Client: How does a binder grip a mostly helical site where exposed hydrocarbon lies among charged groups? The target is a YdhG-like domain-containing protein from Lewinella sp. 4G2.

Target: MLMLDQDQVLDEFYQRLPENQQVIALVLRELIHETLPEVKEKISWGSPFFNGKRNICYLWVPSKKNPNNAGELGICFNYAPDIEHGGYLDMADRTRYGCHYFNSAEEIDVEALRDILLKAWAR

Starting minibinder: MTEAERIKLFRELIRDALRSSELLKSPEGRKEYIDEIRALAKAAGVEFDAEDLAKMPMHKLLQIYFALKREAAQ

The two are predicted to dock like this:
């Protein structure tokens, strides 16, 4: 079975998002690629994963069943306990991934995220 | 470019992305946004066909816009 073109699958993920979520996702996507120019992006488990030697982070659309706990769109970092993130990432009941959820692109803390991305990359 | 300059540019891109999202909600705003992209591109020595841009989804238009704004800020 041939694999689908990742560029096409990525385009479809972003295009189908409701506008508010799409704006947040596109800004995060741009920030990730600008901060980590060697990062590779592909769809895994229905969401964009950003990978180096291992997965660095992924974007996540939270379940509508818990909309008030998660915001509109999240970014989740692999091995978050090993990253000094100052509490920006929330583990919830997870053991590996820590996430931050946004309701608007205005909420994106550029300094915090660039710092976390660089630290995650350097691991 | 310094880290402080990169952060400032991204904060400007966030504001621009929010404005662009509002424009794209209507046919009139969409035309205004496409006209702005074409003006930025022309200043950078690149021309886009308005019909080609009009067929593009929002995520493609924002990618082009981000690239043009970064180039203009250099």
């Amino acid at each position: 079975m041939l694999m689908l073109d990742q560029d096409q699958v990525l385009d479809e993920f972003y295009q189908r998002l409701p506008e508010n979520q799409q704006v947040i996702a596109l800004v995060l996507r741009e920030l990730i690629h600008e901060t980590l120019p060697e990062v590779k992006e592909k769809i895994s488990w229905g969401s964009p994963f950003f990978n180096g030697k291992r997965n660095i982070c992924y974007l996540w659309v939270p379940s509508k069943k818990n909309p008030n706990n998660a915001g509109e769109l999240g970014i989740c970092f692999n091995y978050a306990p090993d990253i000094e993130h100052g509490g920006y990432l929330d583990m919830a009941d997870r053991t590996r991934y820590g996430c931050h959820y946004f309701n608007s692109a205005e909420e994106i803390d550029v300094e915090a995220l660039r710092d976390i991305l660089l630290k995650a990359w350097a691991r | 470019m310094t880290e402080a300059e990169r952060i400032k540019l991204f904060r400007e891109l966030i504001r621009d992305a929010l404005r662009s999202s509002e424009l794209l909600k209507s046919p009139e705003g969409r035309k205004e946004y496409i006209d702005e992209i074409r003006a930025l591109a022309k200043a950078a020595g690149v021309e886009f066909d308005a019909e080609d841009l009009a067929k593009m989804p929002m995520h493609k238009l924002l990618q082009i816009y981000f690239a043009l704004k970064r180039e203009a800020a250099q």

Consultant: It must cover the hydrocarbon while leaving the charges water or partners. All structures and outcomes here are computed, not measured. Each step makes substitutions in the binder and is compared with the running best, initially the starting design.

Client: Binder Ile14, in helix 1, touches target Val27, Ala105 and Ile108. Does I14F strengthen, weaken or preserve binding?

Consultant: Weakens, by this estimate. No reliable pose emerges; perhaps the rigid ring is too bulky here.

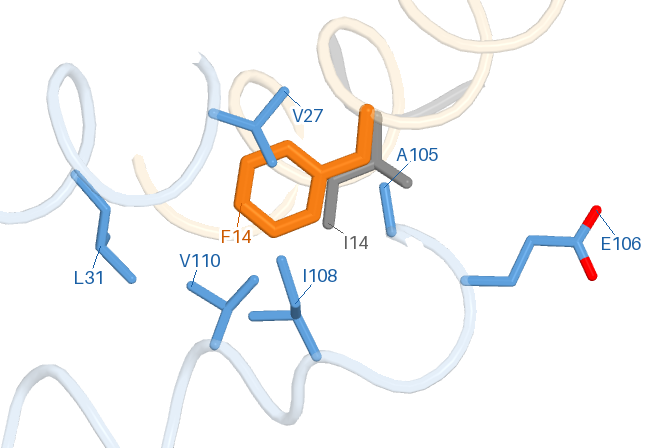
I14F near target Val27, Ala105 and Ile108, with the old side chain gray, the new one orange and target residues blue. Dashes in these pictures mark polar contacts in a single prediction; a bond that most other predictions lack is treated as absent in the text.

Client: One turn along, Leu18 meets target Ala105 and Glu106. What's L18F likely to do?

Consultant: Likely diminish binding. The pose is again uncertain, and the ring may fit poorly.

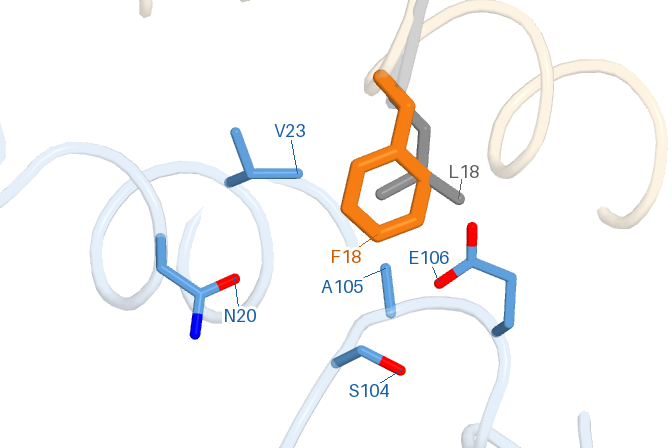
L18F near target Ala105 and Glu106.

Client: Glu3 and Arg11 form salt bridges with target Arg114 and Glu111, while Phe66, in helix 4, rests on target Glu30. True or false: E3V+R11N+F66V would favor binding.

Consultant: False; it is predicted to disfavor binding greatly, with no dependable pose. Two charges and a ring disappear together, so none can be singled out.

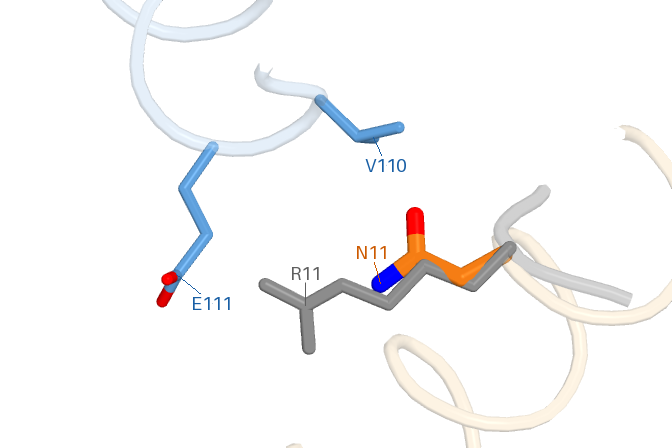
R11N, overlaid on the earlier pose, near target Val110 and Glu111.

Client: His59, in helix 4, hydrogen-bonds to target Asp11, touches Tyr14, Gln15 and Leu26, and has a backbone hydrogen bond with Gln22. Is H59N likely to hurt?

Consultant: No, it should help, and it joins the running best. Asn59 keeps only target Gln15, Leu26 and the Gln22 bond. A smaller polar group may sit more comfortably, though the contacts don't explain the gain.

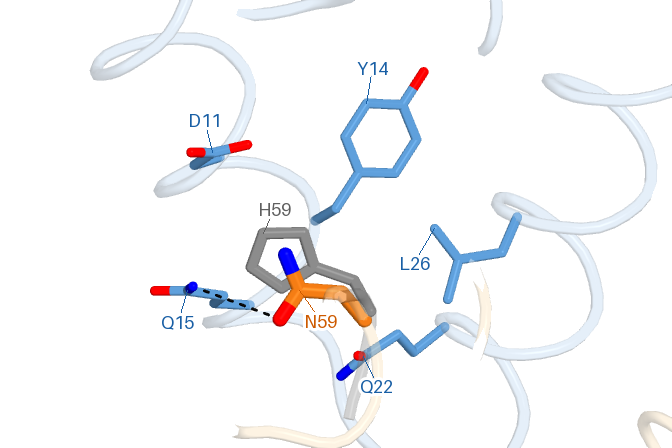
H59N near target Asp11, Tyr14, Gln15, Gln22 and Leu26.

Client: That Asn59 and nearby Leu62 both touch target Leu26. What's your estimate for N59T+L62E?

Consultant: Weaker binding, by this estimate. Thr59 touches target Tyr14, Gln15, Gln22 and Leu26 without the backbone bond, and binder Met58 loses target Glu19. Glu62 brings charge against target Leu26, plausibly a cost, but either substitution could be responsible.

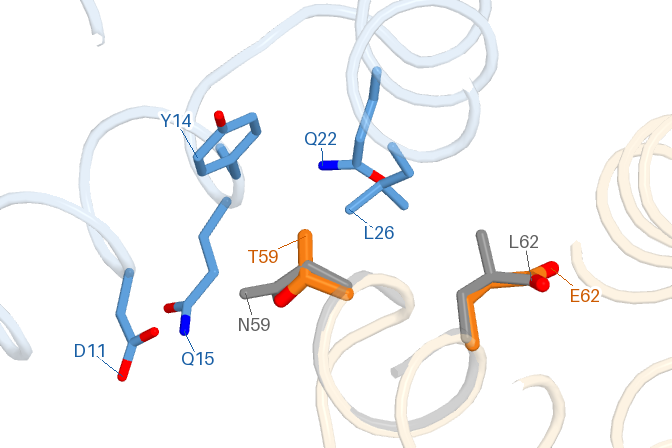
N59T+L62E near target Gln15, Gln22 and Leu26.

Client: Back to Leu18, against target Ala105 and Glu106. What's L18I likely to do?

Consultant: Likely enhance binding, so it stays. Ile18 keeps both partners, although binder Ser21 loses a hydrogen bond to target Glu19. Branching nearer the backbone may fit better than leucine or phenylalanine.

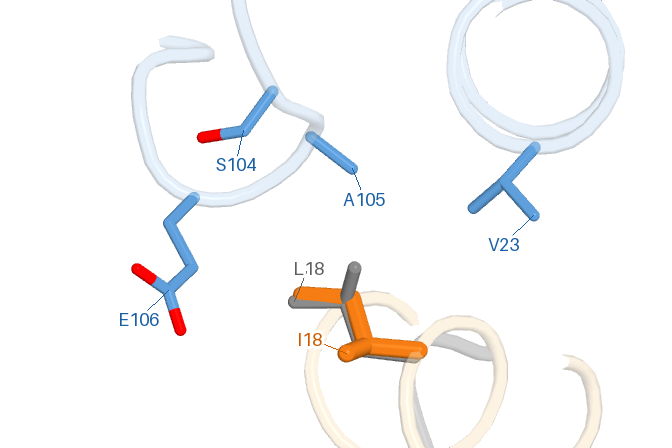
L18I near target Ala105 and Glu106.

Client: Phe10 touches target Glu30, Leu31 and Val110; Met58 touches target Glu19, Gln22 and Val23; Phe48, in a loop, has no lasting contact. True or false: F10L+F48Y+M58F would favor binding.

Consultant: True, with a large predicted gain; all three carry forward. Leu10 meets target Leu31, Glu34 and Val110, and Phe58 covers target Gln22, Val23 and Leu26. Tyr48 stays off the interface, and binder Asn59 loses its backbone bond. Redistributing hydrophobic bulk may improve the fit, but the credit can't be divided.

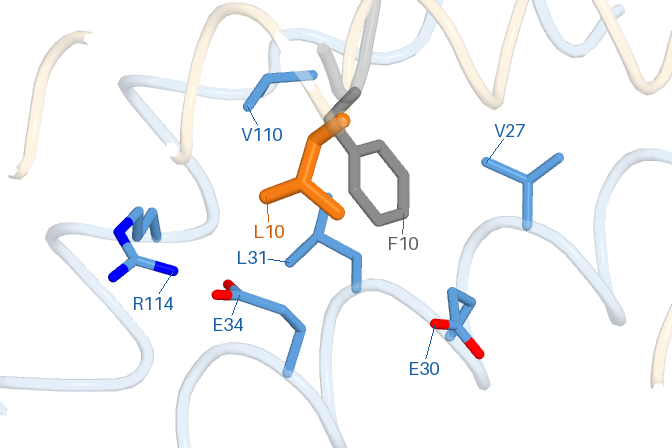
F10L near target Glu30, Leu31, Glu34 and Val110.

Client: Ile7 lies against target Val110 and Glu111. Is I7R likely to hurt?

Consultant: Yes, it likely does. Arg7 bridges to target Glu111 and Asp115 but leaves Val110 and approaches the like-charged Arg114. The new pairs apparently don't repay lost hydrophobic cover and repulsion.

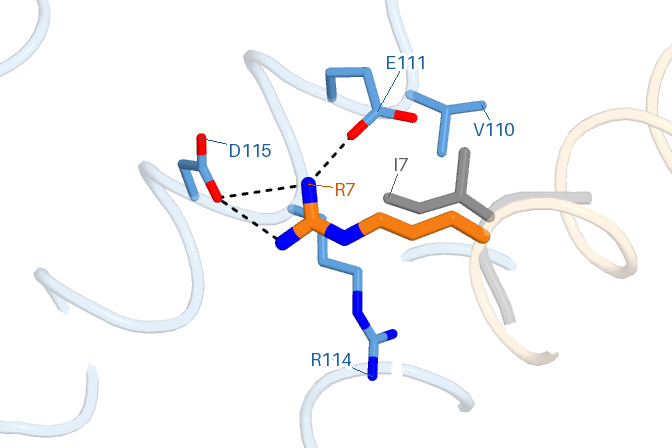
I7R near target Val110, Glu111, Arg114 and Asp115.

Client: Glu3 pairs with target Arg114, Lys8 has no stable partner, and Arg11 touches target Val110 and pairs with Glu111. Does E3D+K8A+R11K strengthen, weaken or preserve binding?

Consultant: Strengthens, by this estimate, and all three are kept. Both salt bridges survive, and Ala8 stays clear of the target. Binder Ile7 now touches target Arg114, while binder Arg6 withdraws from it. Less repulsion may contribute.

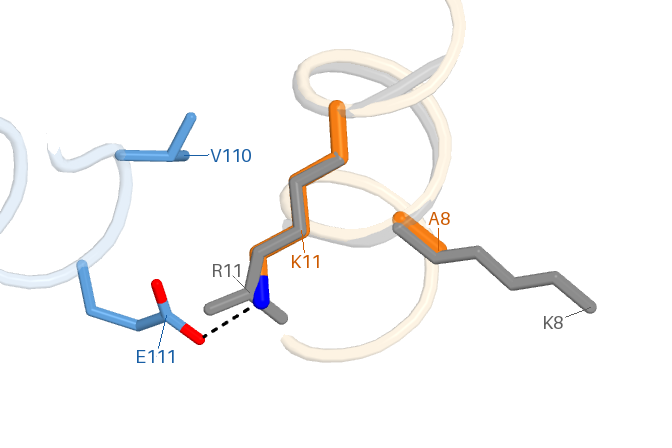
R11K+K8A near target Val110 and Glu111.

Client: Ile14 still contacts target Val27, Ala105 and Ile108. What's I14K likely to do?

Consultant: Likely little, so Ile14 remains. Lys14 keeps target Val27 and hydrogen-bonds to the backbone of Glu106 and Ile108. Those bonds may offset lost packing, including binder Ile7's on target Val110. A flexible chain seems tolerated where a ring isn't.

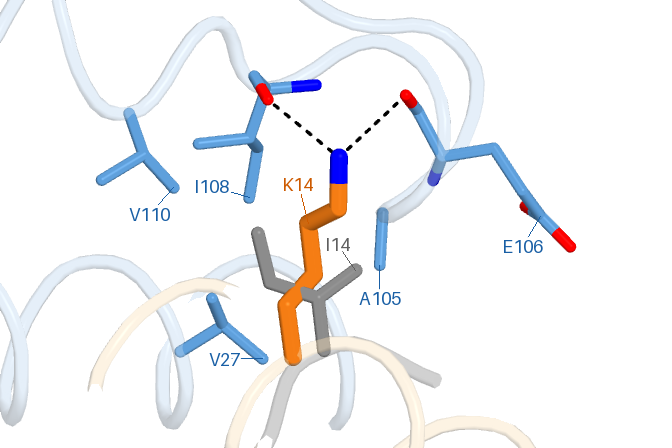
I14K near target Val27, Glu106 and Ile108.

Client: In helix 4, Gln63 grazes target Asp11 and Arg29, and Arg70 pairs with target Glu30. True or false: Q63R+R70A would favor binding.

Consultant: False; the prediction is far worse. Arg63 approaches the positive target Arg29, Ala70 loses the salt bridge, and binder Leu13 leaves target Glu30. Repulsion and lost pairing could both matter.

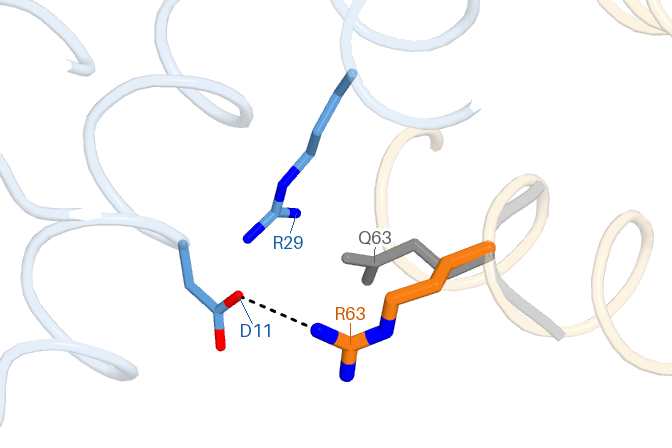
Q63R near target Asp11 and Arg29.

Client: Leu62 rests on target Leu26. Is L62D likely to hurt?

Consultant: Yes, it likely hurts greatly. The binder adopts a different pose, with Asp62 paired to target Arg29. Together with the earlier glutamate variant, this suggests target Leu26 needs a nonpolar neighbor here.

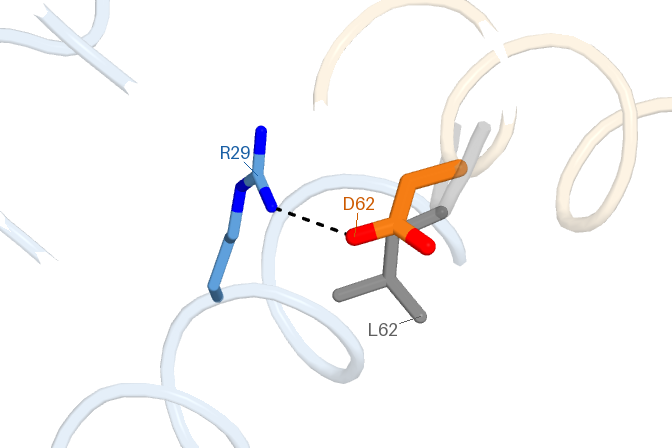
L62D near target Arg29, with the old binder overlaid on the new pose.

Client: Lys11 touches target Val110 and pairs with Glu111. What's your estimate for K11M?

Consultant: Much weaker binding, by this estimate. Met11 keeps target Val110 but loses the salt bridge, and binder Arg6 nears target Arg114 again. With a similar shape faring so poorly, the charge probably matters.

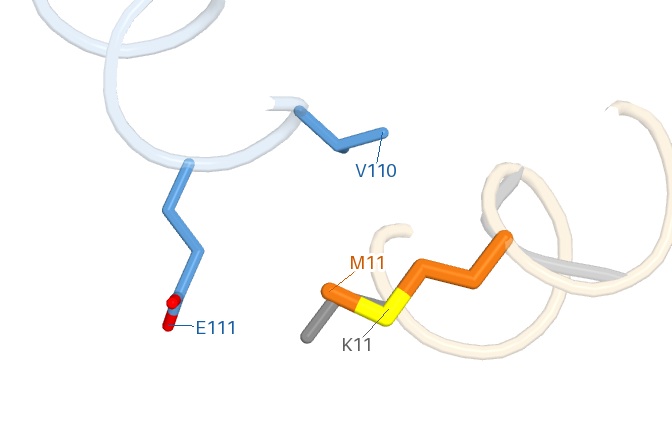
K11M near target Val110 and Glu111.

Client: Neither Tyr33, in helix 2, nor Val46, in a loop, makes sustained target contact. What's Y33F+V46K likely to do?

Consultant: Likely enhance binding; both are retained. Neither new residue engages the target, so contacts offer no explanation. An effect on the binder's own fold is possible.

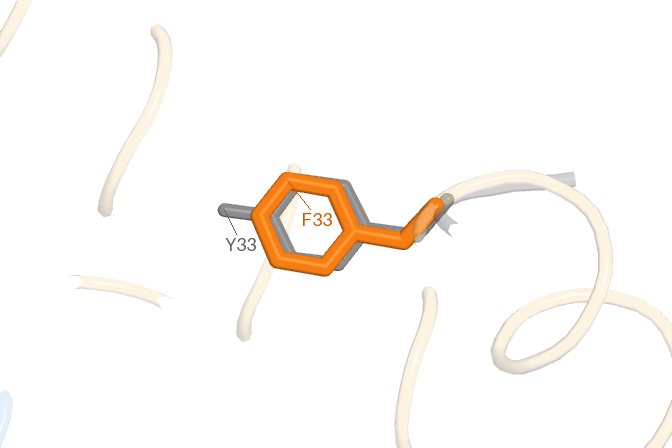
Y33F, with no target residue close enough to draw.

Client: Ser21, in helix 1, touches target Glu19. True or false: S21R would favor binding.

Consultant: False; predicted binding is about the same, so Ser21 stays. Arg21 touches target Glu19 and Val23 and hydrogen-bonds to Gln22, but binder Phe58 loses target Val23. The changes may cancel.

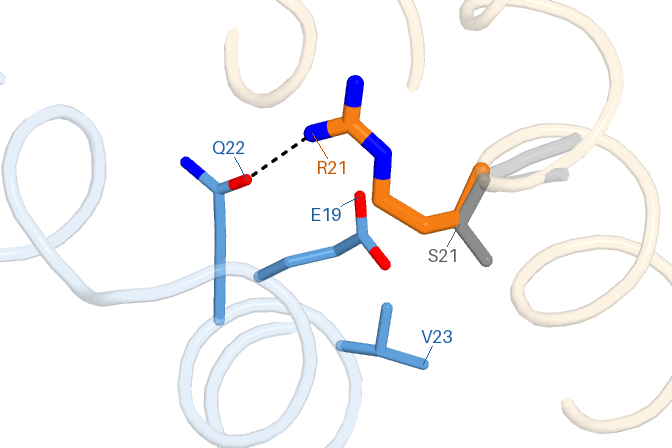
S21R near target Glu19, Gln22 and Val23.

Client: Asp3 pairs with target Arg114. Is the reversal D3E likely to hurt?

Consultant: No, binding probably stays about the same, and Asp3 is kept. Glu3 holds the bridge, though binder Ile7 leaves target Arg114 and binder Arg6 approaches it. Either acid seems adequate, so the earlier gain probably owes more to K8A or R11K.

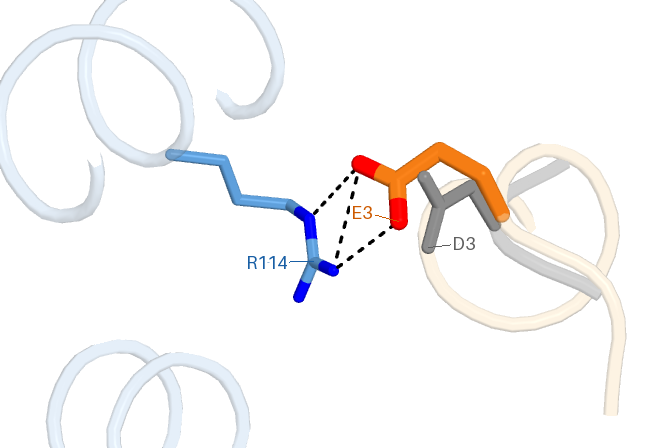
D3E near target Arg114.

Client: Ile18 meets target Ala105 and Glu106, loop residue Pro57 touches target Gln15, and Lys60 pairs with target Asp11. Does I18L+P57L+K60M strengthen, weaken or preserve binding?

Consultant: Weakens greatly, by this estimate, with no trustworthy pose. Undoing a favorable substitution, loosening the loop and removing a charge could each contribute.

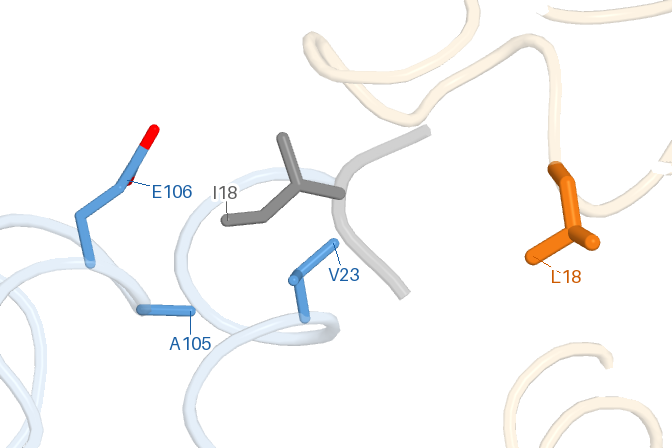
I18L, overlaid on the earlier pose, near target Val23, Ala105 and Glu106.

Client: Which design comes out best overall?

Consultant: The one carrying E3D+K8A+F10L+R11K+L18I+Y33F+V46K+F48Y+M58F+H59N. It is predicted to bind far better than the start, with a confidently modelled interface.

Final design: MTDAERIALLKELIRDAIRSSELLKSPEGRKEFIDEIRALAKAAGKEYDAEDLAKMPFNKLLQIYFALKREAAQ

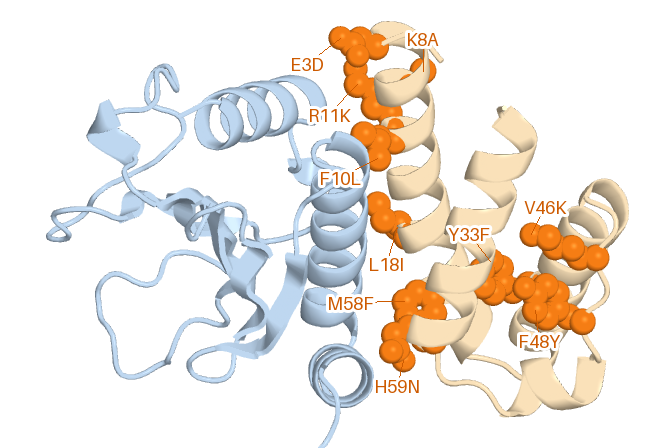
The final complex, with the target pale blue, the binder pale orange and side chains differing from the start as orange spheres.

Client: So what does this target want?

Consultant: The predictions favor hydrophobic cover from two helices, bordered by complementary charges. In binder helix 1, that means aliphatic Ile7, Leu10, Ile14 and Ile18 along target Val110, Leu31, Val27 and Ala105, though lysine is tolerated at 14. In helix 4, Phe58 and Leu62 cover target Leu26, beside a small polar Asn59.

A positive residue at binder position 11, facing target Glu111, has the clearest support among the charges. The best model also pairs an acid at 3 with target Arg114, Arg6 with target Glu34, Lys25 with target Glu19, Lys60 with target Asp11 and Arg70 with target Glu30, though none of these charges is removed alone.

The predictions argue against phenylalanine at 14 or 18, acids at 62, arginine at 7 and possibly positive charge near target Arg29. Here, trading hydrophobic cover for a new salt bridge does not appear to pay.